Nanobody variants against ribosomal RNA large subunit methyltransferase H

The starting design is a 119-residue nanobody that sits on its target mainly through CDR2 and CDR3. The target is ribosomal RNA large subunit methyltransferase H from a Gammaproteobacteria bacterium. All structures and binding effects here are computed, and none has been measured.

Target sequence: MLKLEIISIGTAYPAWIKDALSEYQKRLGNQCKLSLKEIPIVKNNKKGNSSEKKLEEGNRIESFIDRSSYIVAMDQKGSQWTSESLAKKLVAWSLSKSKFQFLIGGPEGLSSAVLDRSDIIWSLSKLTLPHALARLVLLEQLYRAFMINNKHPYHR

Starting nanobody: QVQLVESGGGLVQPGGSLRLSCAASGSILRLATVGWYRQAPGEQRESVASMTPRGSANYADSVKGRFTISRDNAKNTVALQMNSLKPEDTAVYYCHALDFQSEDILDYWGQGTQVTVSS

Predicted structure:
Amino acid sequence: MLKLEIISIGTAYPAWIKDALSEYQKRLGNQCKLSLKEIPIVKNNKKGNSSEKKLEEGNRIESFIDRSSYIVAMDQKGSQWTSESLAKKLVAWSLSKSKFQFLIGGPEGLSSAVLDRSDIIWSLSKLTLPHALARLVLLEQLYRAFMINNKHPYHR
Amino acid sequence: QVQLVESGGGLVQPGGSLRLSCAASGSILRLATVGWYRQAPGEQRESVASMTPRGSANYADSVKGRFTISRDNAKNTVALQMNSLKPEDTAVYYCHALDFQSEDILDYWGQGTQVTVSS
């Protein structure tokens, strides 16, 4: 069964987001082994710049990266895919027997160091998405892609 | 259109070494997971070693510690260093590239190179 892990910056979300995350975990539980890891947003007591926050958040993300995993960085400047293309990739990912770890940065985005150490850089949208919503959109797109492969009418 | 061409196969005695090389005709390898598969007569093709774009390498248990995969993105090549060769390593070895970054999945195979380990 395909192993997916989402590593994201941010832990404080409204109840409706937590409820939505729980719903997607249930839906995806029949399709893959899903794990969510949340890393607290770096709070800076000095008036630091965004580069310092990115670097510290990147270091924390890197501590959760497994050596043998495929690393998918979520970044607006990455490649864009259709739902159908993602469905084909999920089949190939399942055959690889590798674990896939998806990285979602905080408000400042992912550091260049993290991007440079990633295997795949994927953009969910040209539009800017808040990091909490980006996580829900990622889960929705993964679920939709599994439903395409199952020929389920969820995807018209 | 990308072509993968293997070289470096041959006949070698048990305990010997060989270095396989794979050259790509396009600049695809930087973004691809590259690897080596092998197939003995009458057997299914099996993964031997792979390396992700970021350089994460994985090996079959039967070759771990003896084989080393490497890539040179500037020369657009992949290599497999095979040490302490055993008769069981006798097979046709295939270079493989798989690109997940692009919209279309790029799945390419070489034509294969024979490796024979025999006294």

Numbering runs sequentially along each chain, without an antibody scheme. In CDR2, Thr52 and Pro53 rest on target Tyr70, while Arg54 forms a salt bridge with target Asp119 and hydrogen bonds to the backbone of target Asp66, Arg67 and Ser69. In CDR3, Phe100 lies against target Tyr70, Ala92, Trp93 and Ile120, and Gln101 through Ile105 follow the target from Ser79 to Lys89. Each variant is compared with the template, the best design up to that point.

The modeled complex suggests that mutating nanobody Ser56 to Tyr and Leu98 to Gln tightens binding. In CDR2, position 56 trades a hydrogen bond to the backbone of target Arg67 for ring packing against target Arg67 and Ser68. Position 98, in CDR3, makes no lasting contact before or after. This comparison cannot separate the mutations, and both enter the template.

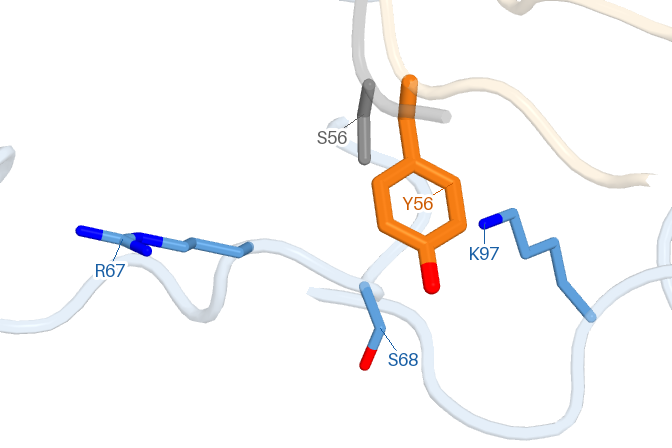
Nanobody Ser56 to Tyr beside target Arg67, Ser68 and Lys97, with the old side chain gray, the new one orange and target residues blue. Here and below, any dashes link polar atoms that lie close in one sampled model; the text follows the consensus of the predictions, so the two can differ.

Changing Arg30 to Trp and Leu31 to Pro in CDR1 pushes predicted binding downward. Arg30 had donated a hydrogen bond to the backbone of target Asp116, Leu31 had grazed target Asp119, and neither replacement holds a contact. Nanobody Arg54 and Glu103 also lose hydrogen bonds, though Glu103 gains packing on target Trp81. Losing the flexible donor or constraining the loop with proline could each be responsible.

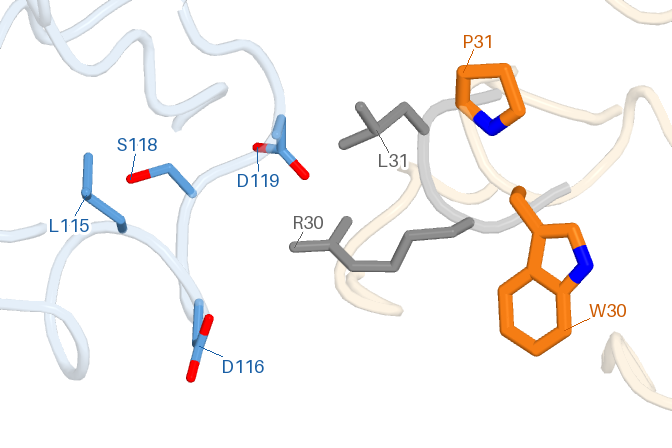
Nanobody Arg30 to Trp and Leu31 to Pro near target Leu115, Asp116, Ser118 and Asp119.

For the Asn58 to Lys variant in CDR2, predicted affinity stays about level. The longer lysine reaches target Ser98, where asparagine had no regular partner. Such a hydrogen bond may do little more than replace one with water, and the template keeps Asn58.

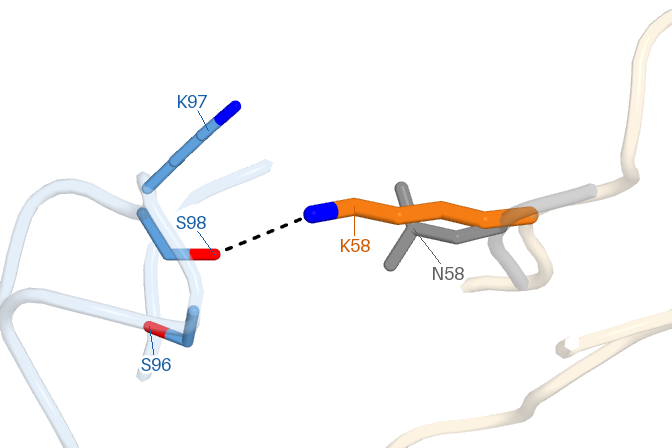
Nanobody Asn58 to Lys near target Ser96, Lys97 and Ser98.

Modeling suggests that Thr52 to His with Asp104 to Gln loosens binding greatly. In the template, Thr52 hydrogen bonds to target Asp119, and Asp104 in CDR3 only brushes target Lys89. The variant has no reliable docked structure, so crowding by histidine and loss of a negative charge near the lysine are only possibilities.

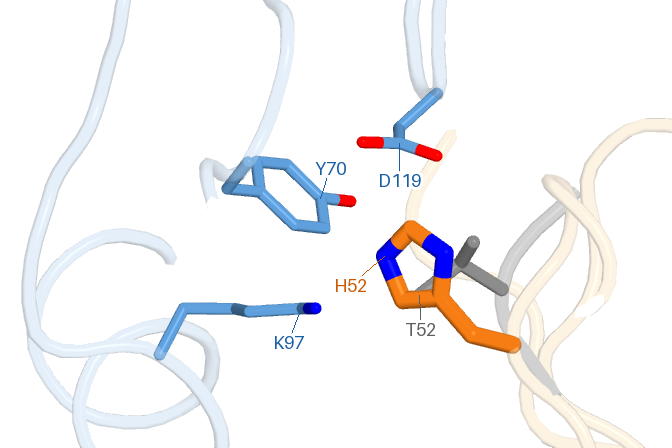
Nanobody Thr52 to His near target Tyr70, Lys97 and Asp119.

Pro53 to Gly together with Tyr56 to His pushes predicted binding far downward. The proline had packed against target Asp119 and the tyrosine against target Arg67 and Ser68, but this variant cannot be placed with confidence. Glycine may leave CDR2 too flexible, although histidine could share the blame.

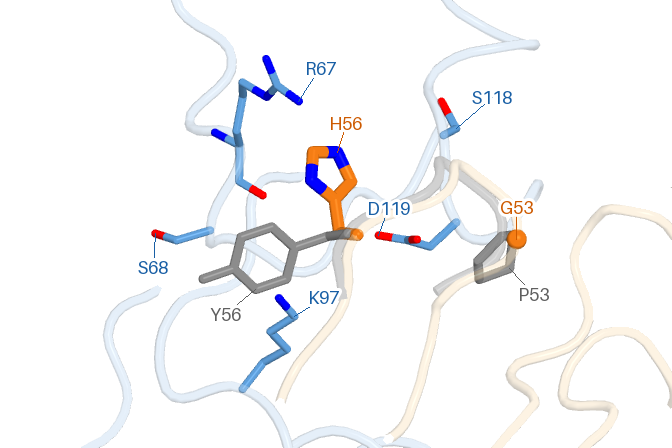
Nanobody Pro53 to Gly and Tyr56 to His near target Arg67, Ser68, Lys97 and Asp119.

With Pro53 to Ser and Tyr56 to Ser, predicted affinity falls sharply. The same packing residues give way to small polar ones, and again no dependable complex emerges. Losing the proline, whose ring restrains the backbone, is the shared feature of these two variants. The template is unchanged.

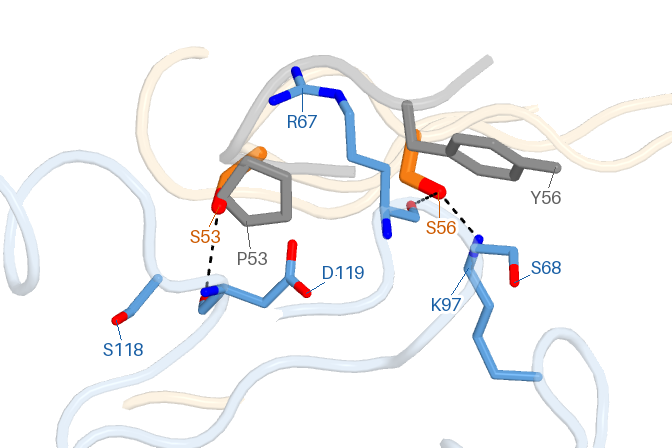
Nanobody Pro53 to Ser and Tyr56 to Ser near target Arg67, Ser68, Lys97 and Asp119.

The model suggests that Phe100 to Ser, in CDR3, loosens binding. Serine keeps the backbone hydrogen bond to target Lys89 and both touches and hydrogen bonds to target Trp93, but loses target Ala92 and Ile120. A small polar group probably covers too little of this hydrophobic patch.

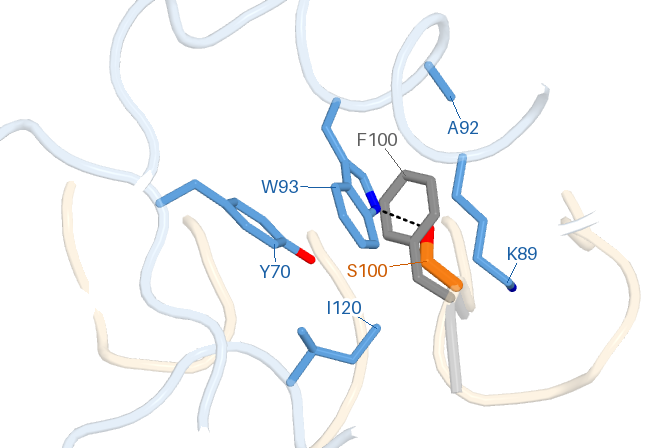
Nanobody Phe100 to Ser among target Tyr70, Lys89, Ala92, Trp93 and Ile120.

Combining Pro53 to Tyr with Glu103 to Ser drives predicted binding steeply downward. Besides the proline's contact with target Asp119, this removes a CDR3 glutamate that hydrogen bonds to target Thr82 and, through its backbone, to target Ser85 and Lys89. With both loops altered and no trustworthy placement, the cost cannot be divided between them.

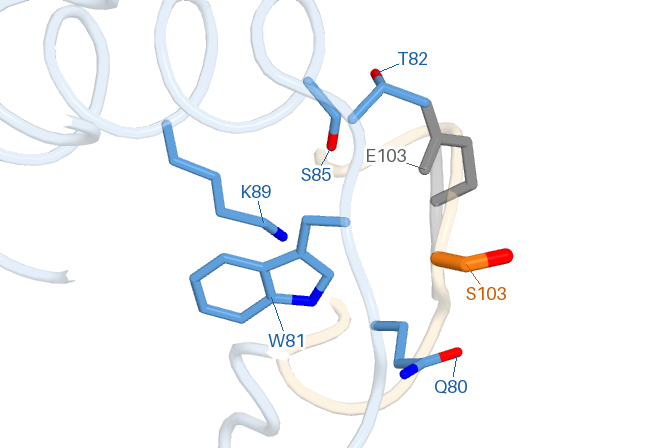
Nanobody Glu103 to Ser near target Trp81, Thr82, Ser85 and Lys89.

For Tyr56 to Ser alone, predicted affinity rises sharply. Serine gives up the ring packing, recovers the hydrogen bond to the backbone of target Arg67 and adds one to target Lys97. Nanobody Thr52, Asn58 and Phe100 gain packing on target Asp119, Ser96 and Lys89, respectively, perhaps because the loops seat more closely.

This becomes the template and clarifies earlier results. It differs from the start only by Leu98 to Gln, so that mutation evidently helps, though contacts do not explain how. It also points to Pro53 to Ser as the damaging half of the double serine variant.

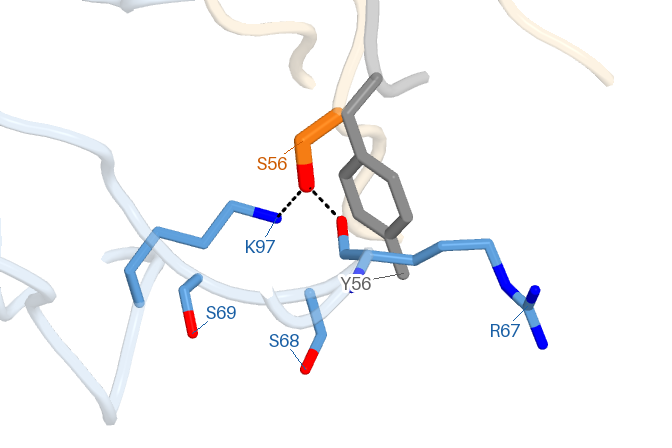
Nanobody Tyr56 to Ser beside target Arg67, Ser68, Ser69 and Lys97.

The prediction for Ser56 to Lys is much looser binding. Serine had hydrogen bonded to target Arg67 and Lys97, whereas the lysine variant finds no convincing position. Since the bulky tyrosine can dock here, repulsion from those positive residues is a likelier cause than size.

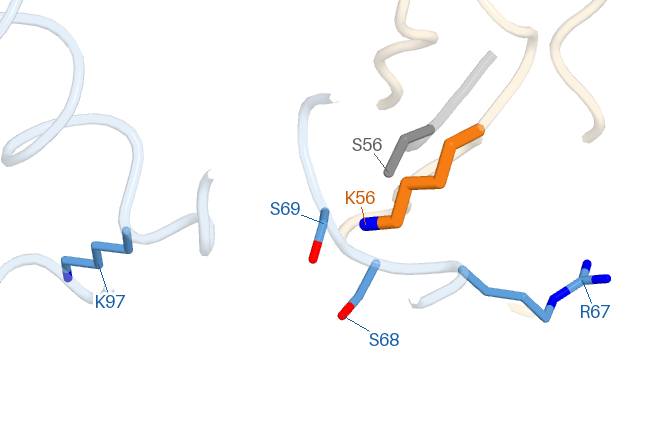
Nanobody Ser56 to Lys beside target Arg67, Ser68, Ser69 and Lys97.

Phe100 to Val with Ser102 to Ile pushes predicted binding far downward. Valine touches target Ile120 but gives up the ring's packing on target Lys89, Ala92 and Trp93. Isoleucine preserves the backbone hydrogen bond from position 102 to target Lys89. Nanobody Thr52 gains contact with target Lys97, while Glu103 stops packing on target Thr82 and Ser85. Two branched residues may distort CDR3, but their effects are not separated.

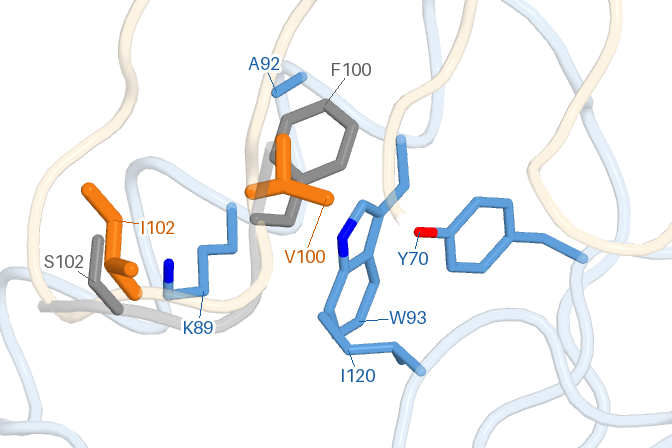
Nanobody Phe100 to Val and Ser102 to Ile near target Tyr70, Lys89, Ala92, Trp93 and Ile120.

For the Phe100 to Met variant, predicted affinity falls. Methionine reaches target Tyr70 and Trp93 and makes a backbone hydrogen bond to target Lys89, but loses target Ala92. Nanobody Gln101 and Glu103 also lose packing. Hydrophobicity alone seems insufficient, and the flat, rigid ring probably matters.

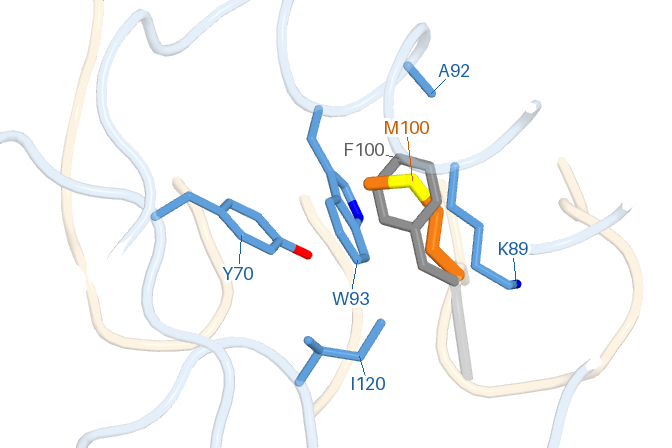
Nanobody Phe100 to Met among target Tyr70, Lys89, Ala92, Trp93 and Ile120.

The modeled complex suggests that Arg54 to Ser with Asn58 to Met leaves binding about the same. Serine hydrogen bonds to target Asp119 through side chain and backbone, but the arginine's salt bridge, packing and bonds to target Asp66, Arg67 and Ser69 disappear. Methionine only skims target Ser96 and Lys97, where asparagine had bonded to Ser96, and nanobody Thr52 and Ser56 lose contacts too. The contacts do not explain why so much loss costs so little. The template stands.

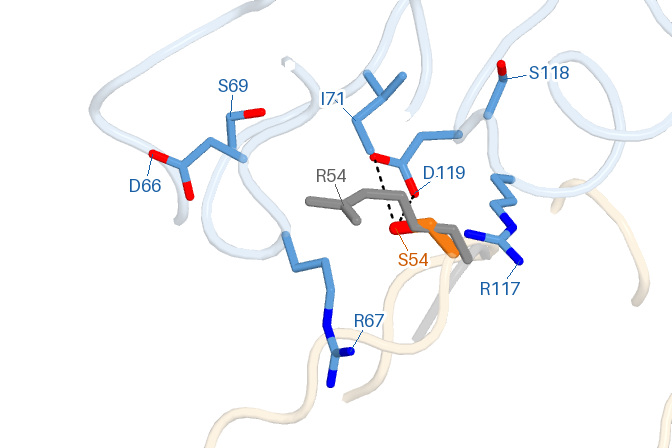
Nanobody Arg54 to Ser near target Asp66, Arg67, Ser69, Ile71 and Asp119.

Arg30 to Tyr with Arg54 to Gly moves predicted binding downward. Position 30 loses a faint contact with target Asp116, and position 54 retains only its backbone hydrogen bond to target Asp119. Unlike serine, glycine offers that aspartate no side-chain partner, which may matter, though the tyrosine could also contribute.

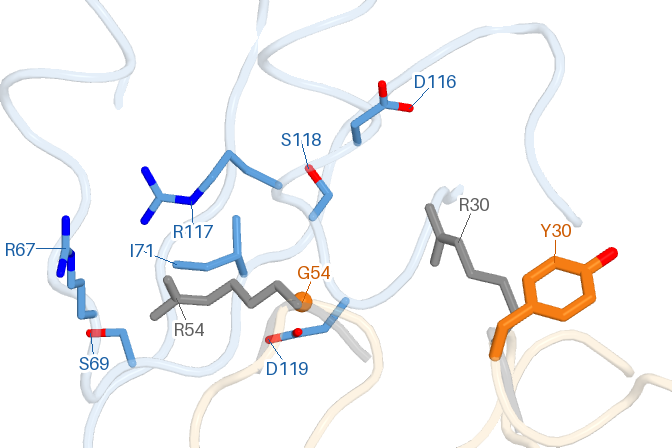
Nanobody Arg30 to Tyr and Arg54 to Gly near target Arg67, Ser69, Asp116 and Asp119.

With Leu31 to Phe and Ser56 to Tyr, predicted affinity rises. Phenylalanine packs against target Ile121, where leucine had no stable contact, and neighboring Arg30 now hydrogen bonds to the backbone of target Leu115, Asp116 and Ser118. Tyrosine again swaps serine's hydrogen bonds for packing on target Arg67 and Ser68, and the extra packing by nanobody Thr52, Asn58 and Phe100 goes. Only Phe31 distinguishes this variant from the earlier Tyr56 template, so it is the likely source of the gain, perhaps by anchoring CDR1. Both mutations are carried forward.

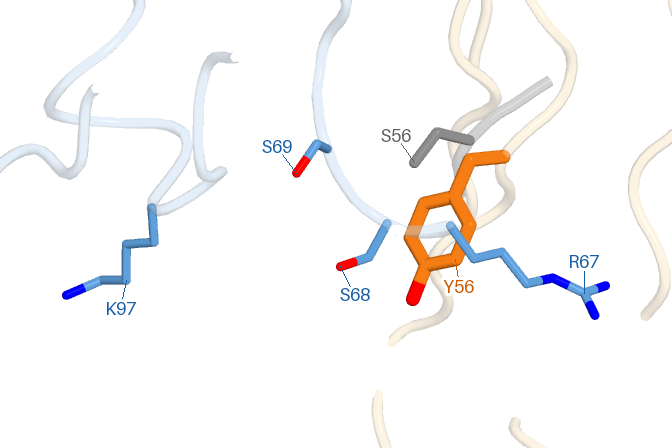
Nanobody Ser56 to Tyr beside target Arg67, Ser68, Ser69 and Lys97.

On this template, the model suggests that Asn58 to Lys makes little difference to binding. Lysine hydrogen bonds to target Ser98 and the backbone of target Ser96, where asparagine had no steady contact. These bonds again seem to add little, and Asn58 stays.

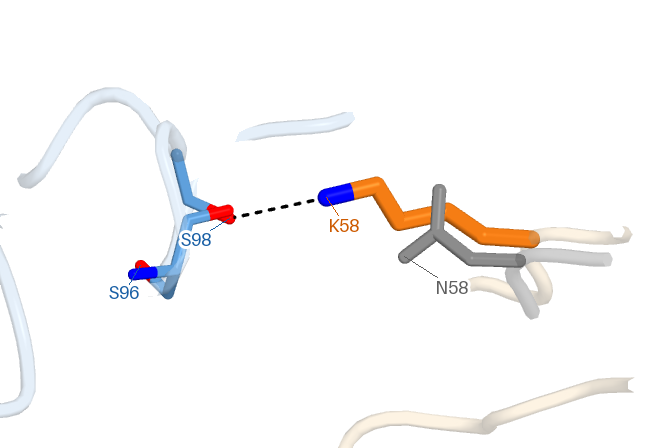
Nanobody Asn58 to Lys near target Ser96 and Ser98.

The best design overall carries Leu31 to Phe, Ser56 to Tyr and Leu98 to Gln. Its interface is modeled with confidence, and it is predicted to bind far better than the start.

Final nanobody: QVQLVESGGGLVQPGGSLRLSCAASGSILRFATVGWYRQAPGEQRESVASMTPRGYANYADSVKGRFTISRDNAKNTVALQMNSLKPEDTAVYYCHAQDFQSEDILDYWGQGTQVTVSS

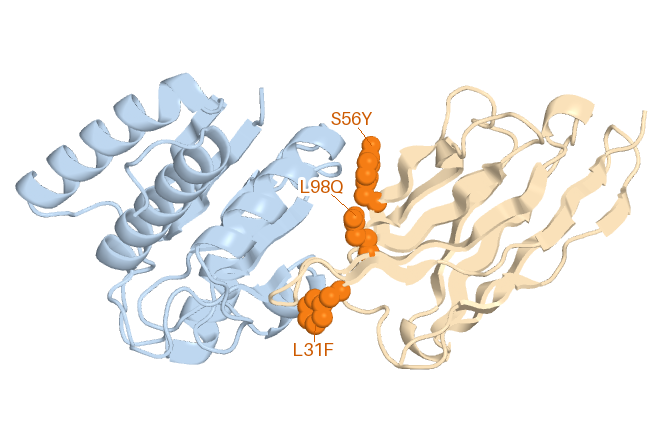
The whole final complex, with the target pale blue, the nanobody pale orange and side chains that differ from the start as orange spheres.

Against this target, the predictions favor nanobody Phe100 on the hydrophobic patch around target Ala92 and Trp93, and Phe31 on target Ile121, beside an Arg30 that can reach backbone carbonyls. They favor Gln98, for reasons the contacts leave open. Nanobody Gln101, Ser102, Glu103 and Ile105 carry the rest of the CDR3 interface, although none is tested alone.

In CDR2, the predictions favor keeping Pro53 and a hydrogen-bond donor at position 54 for target Asp119. Thr52 is also the safer choice, and position 58 appears tolerant. At position 56, serine beats tyrosine in the direct comparison, and its pairing with Phe31 remains untested. The changes to avoid are lysine at 56, replacing Pro53, and trading the ring at 100 for a smaller or more flexible side chain.